Supplementary note: substitutions in a nanobody modelled against a putative LytTR-family DNA-binding protein from Flavihumibacter petaseus

The surface considered here poses a mixed chemical problem. Nonpolar and aromatic side chains (Ile9, Val25, Trp59, Pro61) lie close to acidic ones (Asp10, Glu58, Asp63) and to the polar Asn62, while exposed backbone around Gln57 and Leu60 offers further hydrogen bonds. A binder has to cover the greasy patches without stranding charge on them, and still satisfy the polar groups in between. The target is a putative member of the LytTR family, whose domains typically bind DNA in bacterial transcription regulators.

Target sequence: MENETIMQIDQIWVRKRGSLIPVPVMAIQYISVVNQHCMIHAGEFTLQVRYNLGTLQEWLPNDVFFRVHRKYVVNAKFVTTLRRNSVNIGEMQFPLSRANRRRLFEVLSQNRIGRRRRKASKPGLGA

Starting nanobody sequence: DVQLVESGGGLVQPGGSLRLSCAASESIAGWNNVAWYRQGPGEQRELVAVILKSGKTDYADSVKGRFTISRDNAKNMVYLLMSNLRPEDTAVYYCNRRFSGPWGQGTQVTVSS

Computed backbone of the complex, before any changes:
């Protein structure tokens, strides 16, 4: 019940030093697994939650949050660099499989201002 | 962009039933979640029901036991079966992928004697 309640709002409410703190889902930069706990990274804050990563991921929009590794989910809106086998959010680098790279690249390409579909042109204009 | 078109609303008496439909412009099979929301006059939009890719569902307390969300991935459709309708269910109903996209026009449900 507690898990379902937190995932039904546009914010998650997480405990930090005895206080409940609202974190808008779209402000989450990435989620990591440390030991057996999910750590939500939102700006300067790292917040522990009582969910496994797969369960938490099910409640997040998968056109924004991508499972790039068994221990990491990243928010595409915060990606700063997409490499062959990794992805960056600022200085943080995450391993990235070929299949996940393809999906992430598709989303990042759709967000480009002025992007056009050109059959005769190389797609590199969107990257 | 994905377009979602709601339909199936109308005028119904208390205790009645309606089935709302939501047609997607692309395949929904890979979507982690889709939800129904509603907004009554002068009220904030509220989450009514959500269905996950796995088939797991959840409902607002005000509609539990009366509403059923379902999805048909083959037809790119999401449904909300509403039964035992009450006047307080009067609202414009919207479907959307949670945390995503622009809202459609919605479909009006009016429950009145």
């Amino acid at each position: 019940m507690e898990n379902e309640t937190i995932m039904q709002i546009d914010q998650i409410w997480v405990r930090k030093r005895g206080s409940l703190i609202p974190v808008p889902v779209m402000a989450i930069q990435y989620i990591s697994v440390v030991n057996q706990h999910c750590m939500i990274h939102a700006g300067e804050f790292t917040l522990q939650v009582r969910y496994n990563l797969g369960t938490l991921q099910e409640w997040l929009p998968n056109d924004v949050f991508f499972r790039v590794h068994r221990k990491y989910v990243v928010n595409a809106k915060f990606v700063t660099t997409l490499r062959r086998n990794s992805v960056n959010i600022g200085e943080m680098q995450f391993p990235l499989s070929r299949a996940n790279r393809r999906r992430l690249f598709e989303v990042l390409s759709q967000n480009r201002i002025g992007r056009r579909r050109r059959k005769a042109s190389k797609p590199g204009l969107g990257a | 962009d994905v377009q979602l078109v709601e339909s199936g609303g109308g005028l119904v008496q208390p205790g009645g039933s309606l089935r709302l439909s939501c047609a997607a412009s692309e395949s929904i099979a890979g979507w982690n979640n889709v939800a129904w929301y509603r907004q009554g006059p002068g009220e904030q939009r509220e989450l009514v029901a959500v269905i996950l890719k796995s088939g797991k569902t959840d409902y607002a307390d005000s509609v539990k036991g009366r509403f059923t969300i379902s999805r048909d991935n083959a037809k790119n459709m999401v449904y909300l079966l509403m039964s035992n309708l009450r006047p307080e269910d009067t609202a414009v109903y919207y479907c959307n992928r949670r945390f995503s996209g622009p809202w459609g026009q919605g479909t009006q449900v009016t429950v009145s004697s």

Residues are counted sequentially along each chain, not by an antibody numbering scheme. All structures and outcomes described here are computed by a structure prediction model, and none has been confirmed by experiment.

In the starting complex, the CDR1 residue Asn32 hydrogen-bonds through its side chain to target Asn62 and to the backbone of target Gln57 and Leu60. In CDR2, Leu52 packs against target Glu58 and Trp59. In CDR3, Arg97 forms a salt bridge with target Asp63, and Phe99 lies against target Ile9, Asp10, Val25 and Pro61. This nanobody is the first parent, and each mutant is compared with the parent current at that point.

The first mutant carries Lys56→Arg in CDR2. It underperforms the parent in silico, and the parent is retained. Lys56 makes only slight contact with target Trp59, and with arginine the model no longer settles on a reliable arrangement. Charge is conserved and size changes modestly, so the contacts offer no clear reason for the loss.

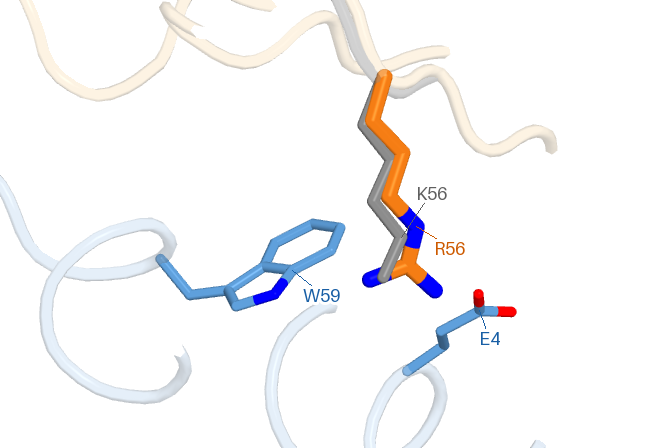
Close-up of Lys56→Arg, laid onto the earlier design's pose, with the old side chain in gray, the new one in orange and target residues Glu4 and Trp59 in blue. Throughout, dashed lines are the polar contacts of just the one model drawn; some don't hold up in repeat predictions, and the text doesn't count them.

The next mutant combines Tyr59→Ile in CDR2 with Arg98→Asn in CDR3. The pair is predicted to be deleterious and is not kept. Tyr59 has no steady contact with the target, whereas the Arg98 side chain hydrogen-bonds to the backbone of target Met7. Neither new residue is placed with confidence. The shorter, uncharged asparagine probably cannot replace arginine's reach, but the two substitutions are not separated.

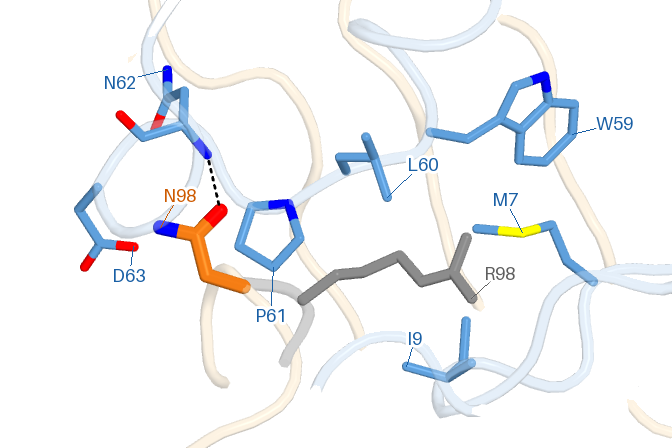
Close-up of Arg98→Asn with target residues Trp59, Pro61, Asn62 and Asp63 among those drawn.

Gly30→Arg in CDR1 is then paired with Ser54→Tyr in CDR2. This mutant also underperforms, leaving the parent unchanged. Gly30 gives a backbone hydrogen bond to target Asn62, and Ser54 only grazes target Glu58. With both replaced, the predicted interface becomes uncertain. Both new side chains are much larger, and crowding is a plausible cause, though either one could be responsible.

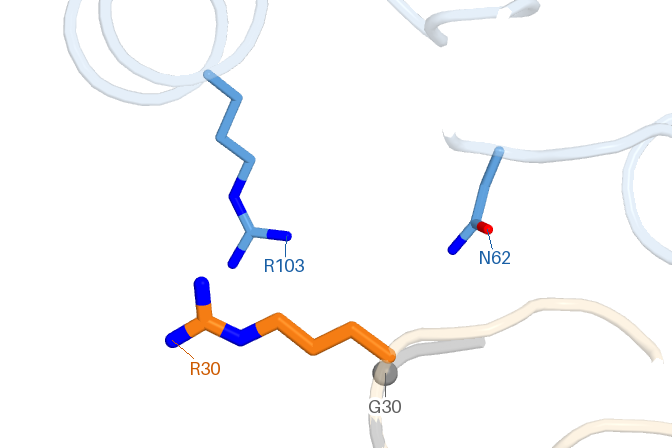
Close-up of Gly30→Arg, laid onto the earlier design's pose, with target residues Asn62 and Arg103.

Asn33→Arg places a positive charge in CDR1. The mutant is predicted to be deleterious, and the parent stays. Asn33 has light contact with target Glu58, Trp59, Leu60 and Pro61, and the arginine that replaces it has no dependable position. A long charged side chain is likely a poor match for the largely nonpolar part of this surface, despite the nearby glutamate.

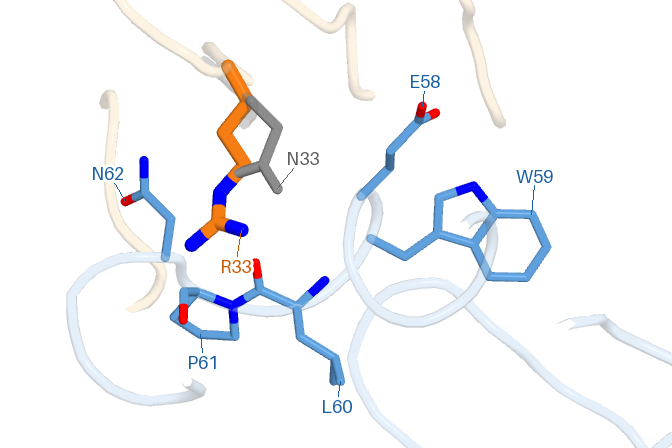
Close-up of Asn33→Arg with target residues Glu58, Trp59, Leu60, Pro61 and Asn62.

Leu52→Ala trims a CDR2 side chain. The trimmed mutant ranks below the parent in silico and is dropped. Leucine packs against target Glu58 and Trp59; with alanine, no trustworthy interface is predicted. The likeliest reason is size, since alanine has much less nonpolar surface to set against the tryptophan.

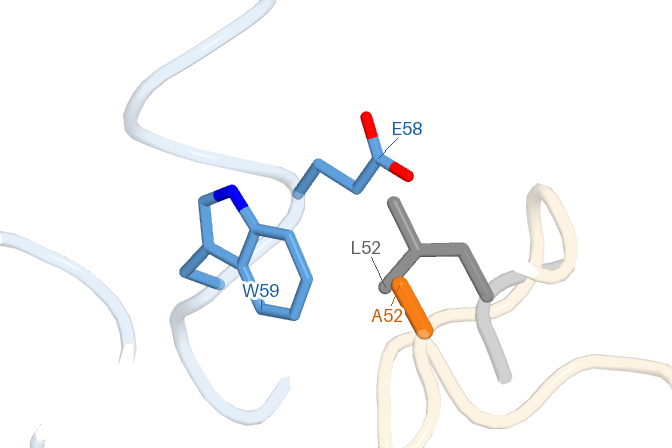
Close-up of Leu52→Ala with target residues Glu58 and Trp59.

Val50→Asp, also in CDR2, exchanges a nonpolar residue for an acidic one. It is predicted to be deleterious, so the parent remains in place. Val50 lies at the margin of target Trp59, in slight contact, and the aspartate cannot be placed reliably. A negative charge beside an aromatic ring probably loses more than it gains.

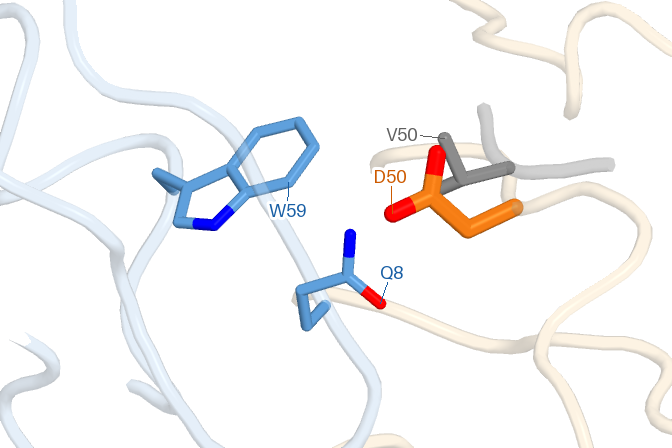
Close-up of Val50→Asp with target residues Gln8 and Trp59.

Asn32→Tyr/Asp58→Ile changes CDR1 and CDR2 together. The double mutant underperforms the parent and is set aside. Asn32 carries the dense set of hydrogen bonds to target Gln57, Leu60 and Asn62, while Asp58 only skirts target Glu4 and Trp59. The model gives no firm placement for either replacement. Losing the compact amide of Asn32 may well be costly, but the effect of Ile58 cannot be told apart from it.

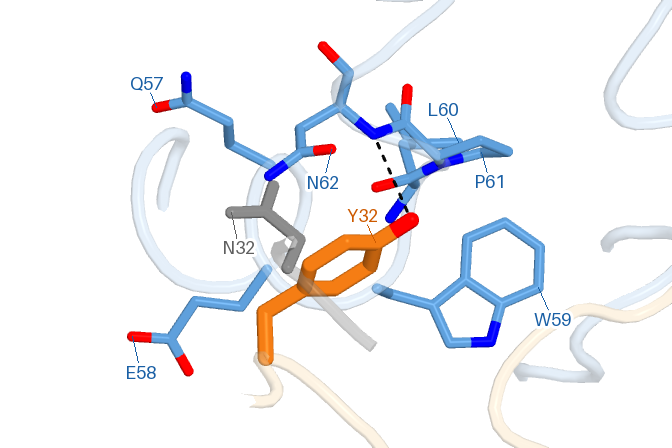
Close-up of Asn32→Tyr with target residues Gln57, Leu60, Pro61 and Asn62 among those drawn.

Ser100→Val removes a hydroxyl group from CDR3. In silico the mutant falls below the parent, which is kept. Ser100 hydrogen-bonds to target Asp63, and the valine has no well-defined place in the predicted complex. Valine's side chain cannot form a hydrogen bond, which probably leaves the acidic residue less well satisfied.

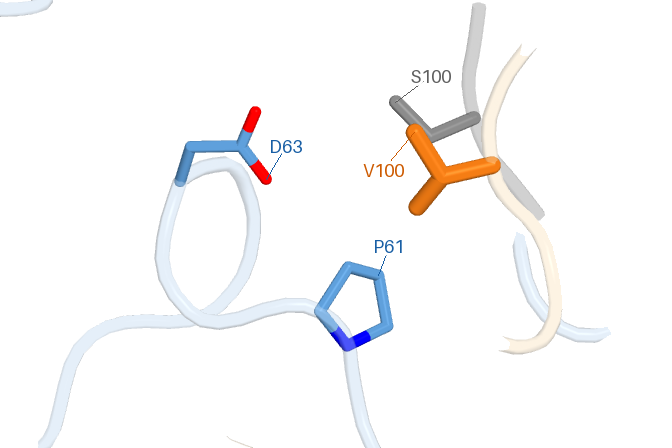
Close-up of Ser100→Val with target residues Pro61 and Asp63.

Asn33→Ile returns to CDR1 with a nonpolar side chain. This mutant is predicted to be beneficial and becomes the new parent. The asparagine's light contacts give way to firm packing on target Trp59 and Pro61. The whole pose shifts, and framework Leu47 now packs against target Ile9. A branched aliphatic side chain presumably suits this nonpolar surface better than an amide.

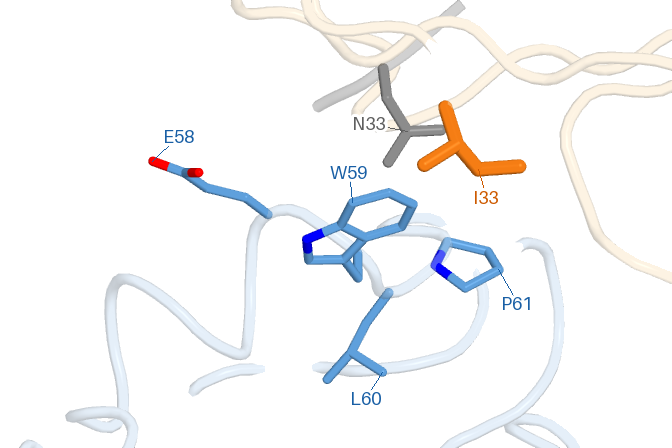
Close-up of Asn33→Ile with target residues Glu58, Trp59, Leu60 and Pro61.

Leu52→Phe/Lys56→Tyr is built on the parent carrying Ile33 and puts two aromatic residues into CDR2. It underperforms by a wide margin, and the parent is unchanged. Leu52 packs on target Glu58 and Trp59, with Lys56 just reaching the same tryptophan; neither aromatic replacement is modelled with confidence. Excess bulk around Trp59 is a possible explanation, but the two substitutions cannot be weighed individually.

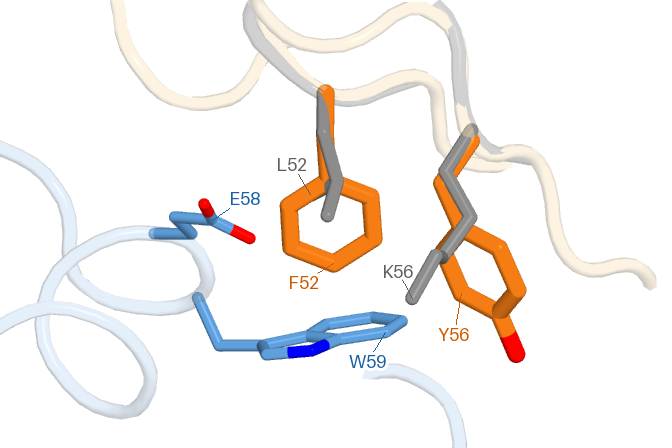
Close-up of Leu52→Phe and Lys56→Tyr, laid onto the earlier design's pose, with target residues Glu58 and Trp59.

Lys56→Arg/Phe99→Tyr joins a CDR2 substitution to one in CDR3. The double mutant outperforms the parent by a large margin and replaces it. Arg56 now packs on target Trp59, which Lys56 hardly met. Tyr99 keeps the phenylalanine's contacts with target Ile9, Asp10, Val25 and Pro61, adds Met26, and hydrogen-bonds through its side chain to the backbone of Trp59. Tyrosine's combination of an aromatic ring and a hydroxyl plausibly helps, but the gain belongs to the pair. Arg56 had been unfavorable alone in the starting background.

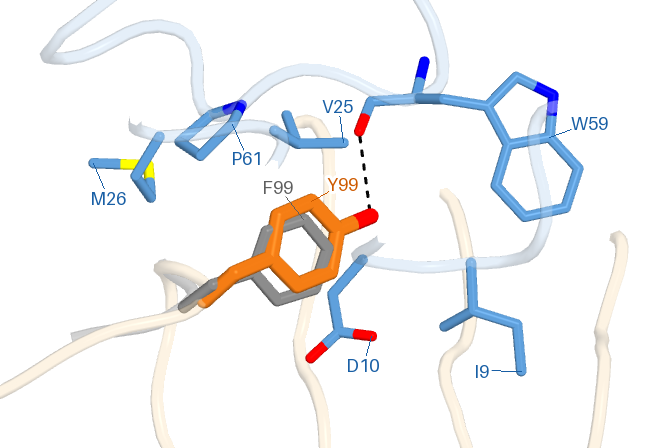
Close-up of Phe99→Tyr with target residues Asp10, Val25, Met26, Trp59 and Pro61 among those drawn.

Asp58→Ser replaces an acidic CDR2 residue with a small neutral one. The mutant is predicted to be beneficial and is carried forward as the parent. Asp58 packs on target Ile9 and Trp59; Ser58 keeps only the tryptophan. The improvement therefore does not come from added contact at this position, and relief from holding a negative charge against nonpolar residues is a reasonable inference.

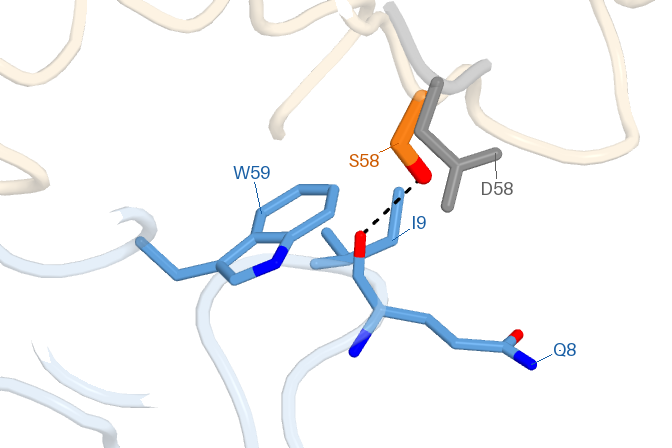
Close-up of Asp58→Ser with target residues Gln8, Ile9 and Trp59.

Leu52→Trp enlarges the CDR2 side chain in this new background. It ranks below the parent, which is retained. Trp52 still packs on target Trp59 and gains a hydrogen bond to its backbone, but contact with Glu58 disappears. Ile33 and Ser58 also lose their packing on Trp59, and Arg98 its packing on target Val64. The larger ring system probably displaces its neighbors.

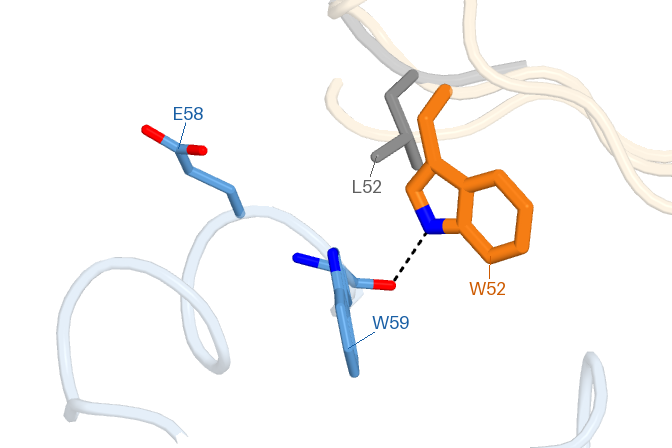
Close-up of Leu52→Trp with target residues Glu58 and Trp59.

Trp31→Ser shrinks a CDR1 residue. This mutant is predicted to be deleterious and goes no further. Both side chains make only marginal contact with target Asn62, so the direct contacts do not account for the result. The losses appear in CDR3: Arg97 gives up its hydrogen bond to Asn62 and its packing on target Asp63, and Tyr99 moves off Val25. The bulky tryptophan may help to support that loop.

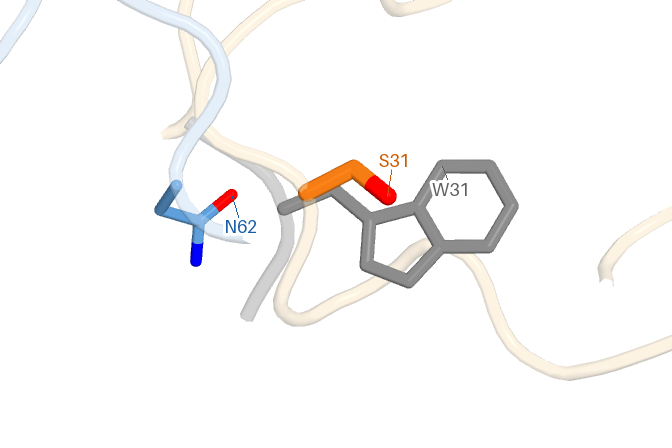
Close-up of Trp31→Ser with target residue Asn62.

Ile33→Gln/Arg56→Lys replaces two residues that both pack on target Trp59. The result is strongly deleterious in prediction, and the parent holds. Ile33 also covers target Pro61, and neither glutamine nor lysine is given a credible position. Polarity at position 33 is a likely contributor, although the share due to Lys56 is unknown.

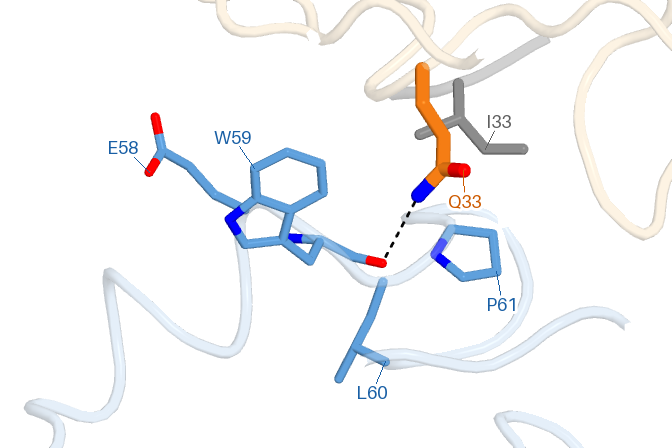
Close-up of Ile33→Gln with target residues Glu58, Trp59, Leu60 and Pro61.

Ile33→Asn restores the original CDR1 residue in the improved background. It is far worse than the parent in silico and is rejected. Asn33 gains a hydrogen bond to the backbone of target Trp59 but gives up the packing on Trp59 and Pro61. The pose shifts: Asn32 gains a hydrogen bond to target Asn62, while Tyr37 loses one to target Asp10, Arg56 leaves Trp59 and Tyr99 leaves Met26. One polar contact evidently does not make up for the lost nonpolar cover.

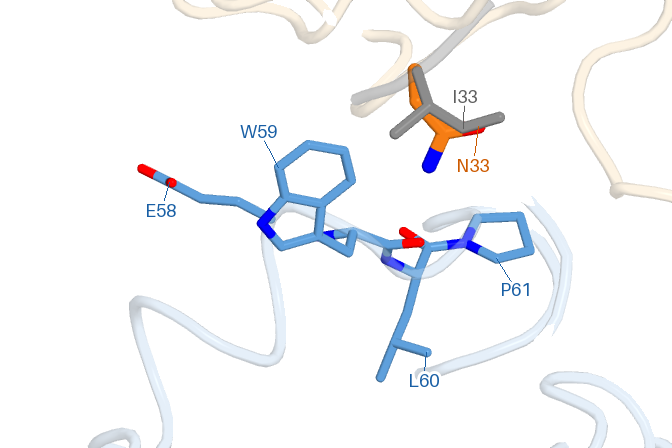
Close-up of Ile33→Asn with target residues Glu58, Trp59, Leu60 and Pro61.

Ile33→Arg tests the charged side chain in the same background. It, too, is strongly deleterious in prediction, and the parent continues. Arg33 packs on target Trp59, Leu60 and Pro61 and hydrogen-bonds to the Trp59 backbone, so local contact is plentiful. However, the pose moves, and Asn32 loses its hydrogen bonds to the backbone of target Gln57 and Leu60, as Gly30 does its own to Asn62. New CDR3 contacts with Asp63 and Val64 do not compensate. The size and charge of arginine probably force this rearrangement.

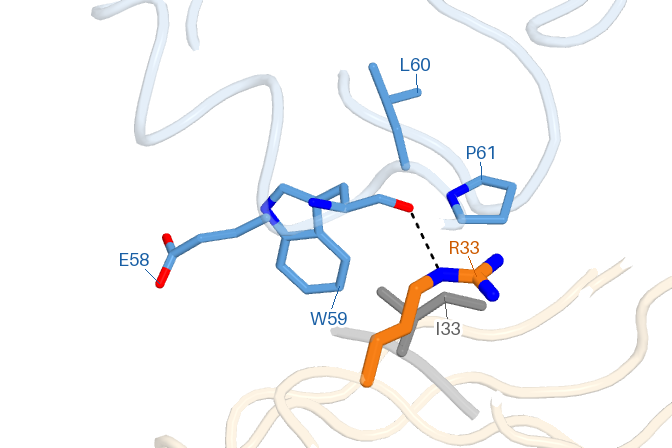
Close-up of Ile33→Arg with target residues Glu58, Trp59, Leu60 and Pro61.

Asn32→Phe/Tyr99→Phe removes polar groups from CDR1 and CDR3. The pair underperforms the parent severely and is discarded. Asn32 hydrogen-bonds to the backbone of Gln57 and Leu60, and Tyr99 to that of Trp59. Phenylalanine's side chain can do neither, a probable reason for the uncertain interface that results, though the two losses are not resolved from each other.

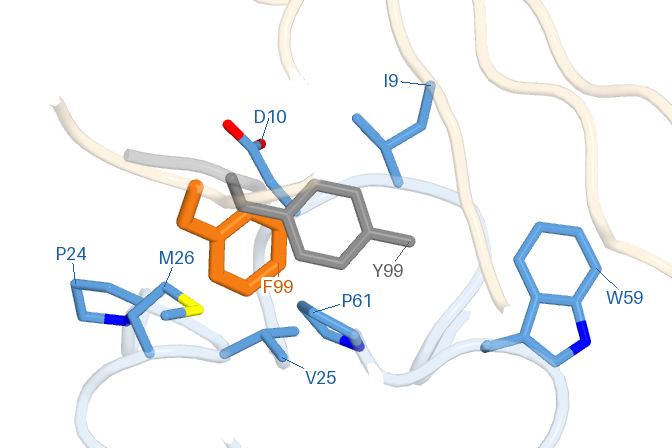
Close-up of Tyr99→Phe, laid onto the earlier design's pose, with target residues Asp10, Val25, Met26, Trp59 and Pro61 among those drawn.

Tyr99→Leu changes the CDR3 position by itself. The mutant is predicted to be deleterious, and the parent is kept. Leu99 still packs on target Asp10 and Pro61 but loses Val25, Met26 and the hydrogen bond to the Trp59 backbone. Arg98 also leaves Pro61, while Tyr37 gains packing on Asp10. A smaller side chain with neither ring nor hydroxyl likely covers too little here.

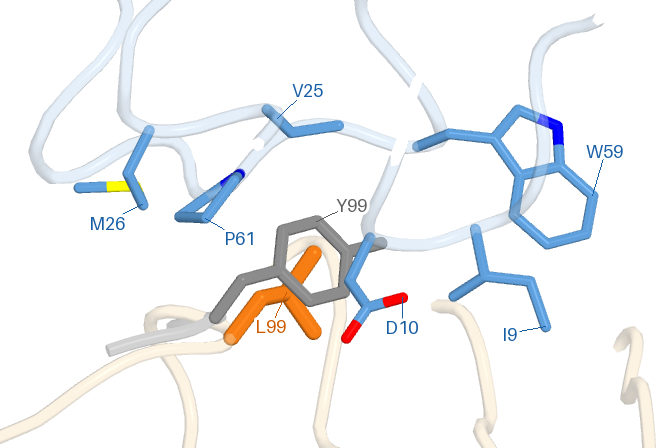
Close-up of Tyr99→Leu with target residues Asp10, Val25, Met26, Trp59 and Pro61 among those drawn.

The best design overall is therefore the parent bearing Asn33→Ile, Lys56→Arg, Asp58→Ser and Phe99→Tyr. It outperforms the starting nanobody by a large margin in silico, and its interface is predicted with confidence.

Final nanobody sequence: DVQLVESGGGLVQPGGSLRLSCAASESIAGWNIVAWYRQGPGEQRELVAVILKSGRTSYADSVKGRFTISRDNAKNMVYLLMSNLRPEDTAVYYCNRRYSGPWGQGTQVTVSS

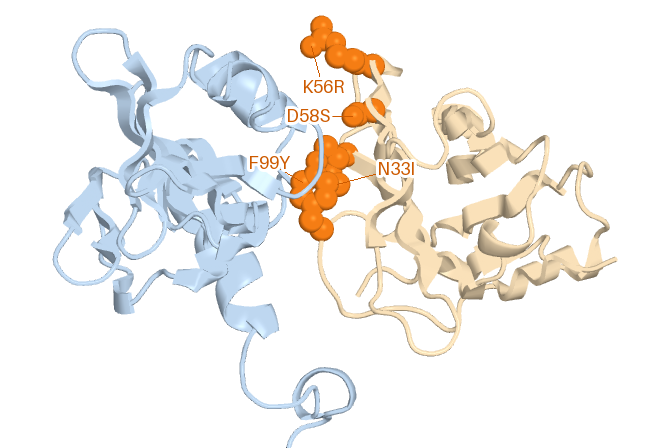
The whole final complex, with the target in pale blue, the binder in pale orange and the side chains that differ from the start as orange spheres.

Taken together, the predictions favor a binder that surrounds target Trp59 and Pro61 with well-fitted nonpolar surface and reserves its polar groups for the rim. Position 33 gives the clearest lesson: isoleucine is favored, while asparagine and arginine fare worse even when they gain hydrogen bonds, and glutamine fails in a paired test. Position 52 favors leucine; alanine appears too small and tryptophan too large, with phenylalanine tested only in a pair. Position 50 should stay nonpolar, and serine is preferred to aspartate at 58. Position 99 calls for an aromatic ring that also carries a hydroxyl, although the evidence against phenylalanine comes only from paired substitutions. Arginine at 56 is supported only in combination, and its benefit may depend on the surrounding pose.

Around the rim, the predictions favor keeping Asn32 for the backbone of Gln57 and Leu60, Gly30 for Asn62, and the basic pair Arg97 and Arg98 facing Asp63. Of these, Arg97 was never varied, and the others were replaced only alongside a second substitution. Trp31 appears worth keeping despite its slight contact, as does Ser100, whose replacement by valine is unfavorable. What to avoid is charge or surplus polarity against Trp59 and Pro61, oversized side chains at position 52, and any local gain that pulls Asn32 or the CDR3 loop out of place.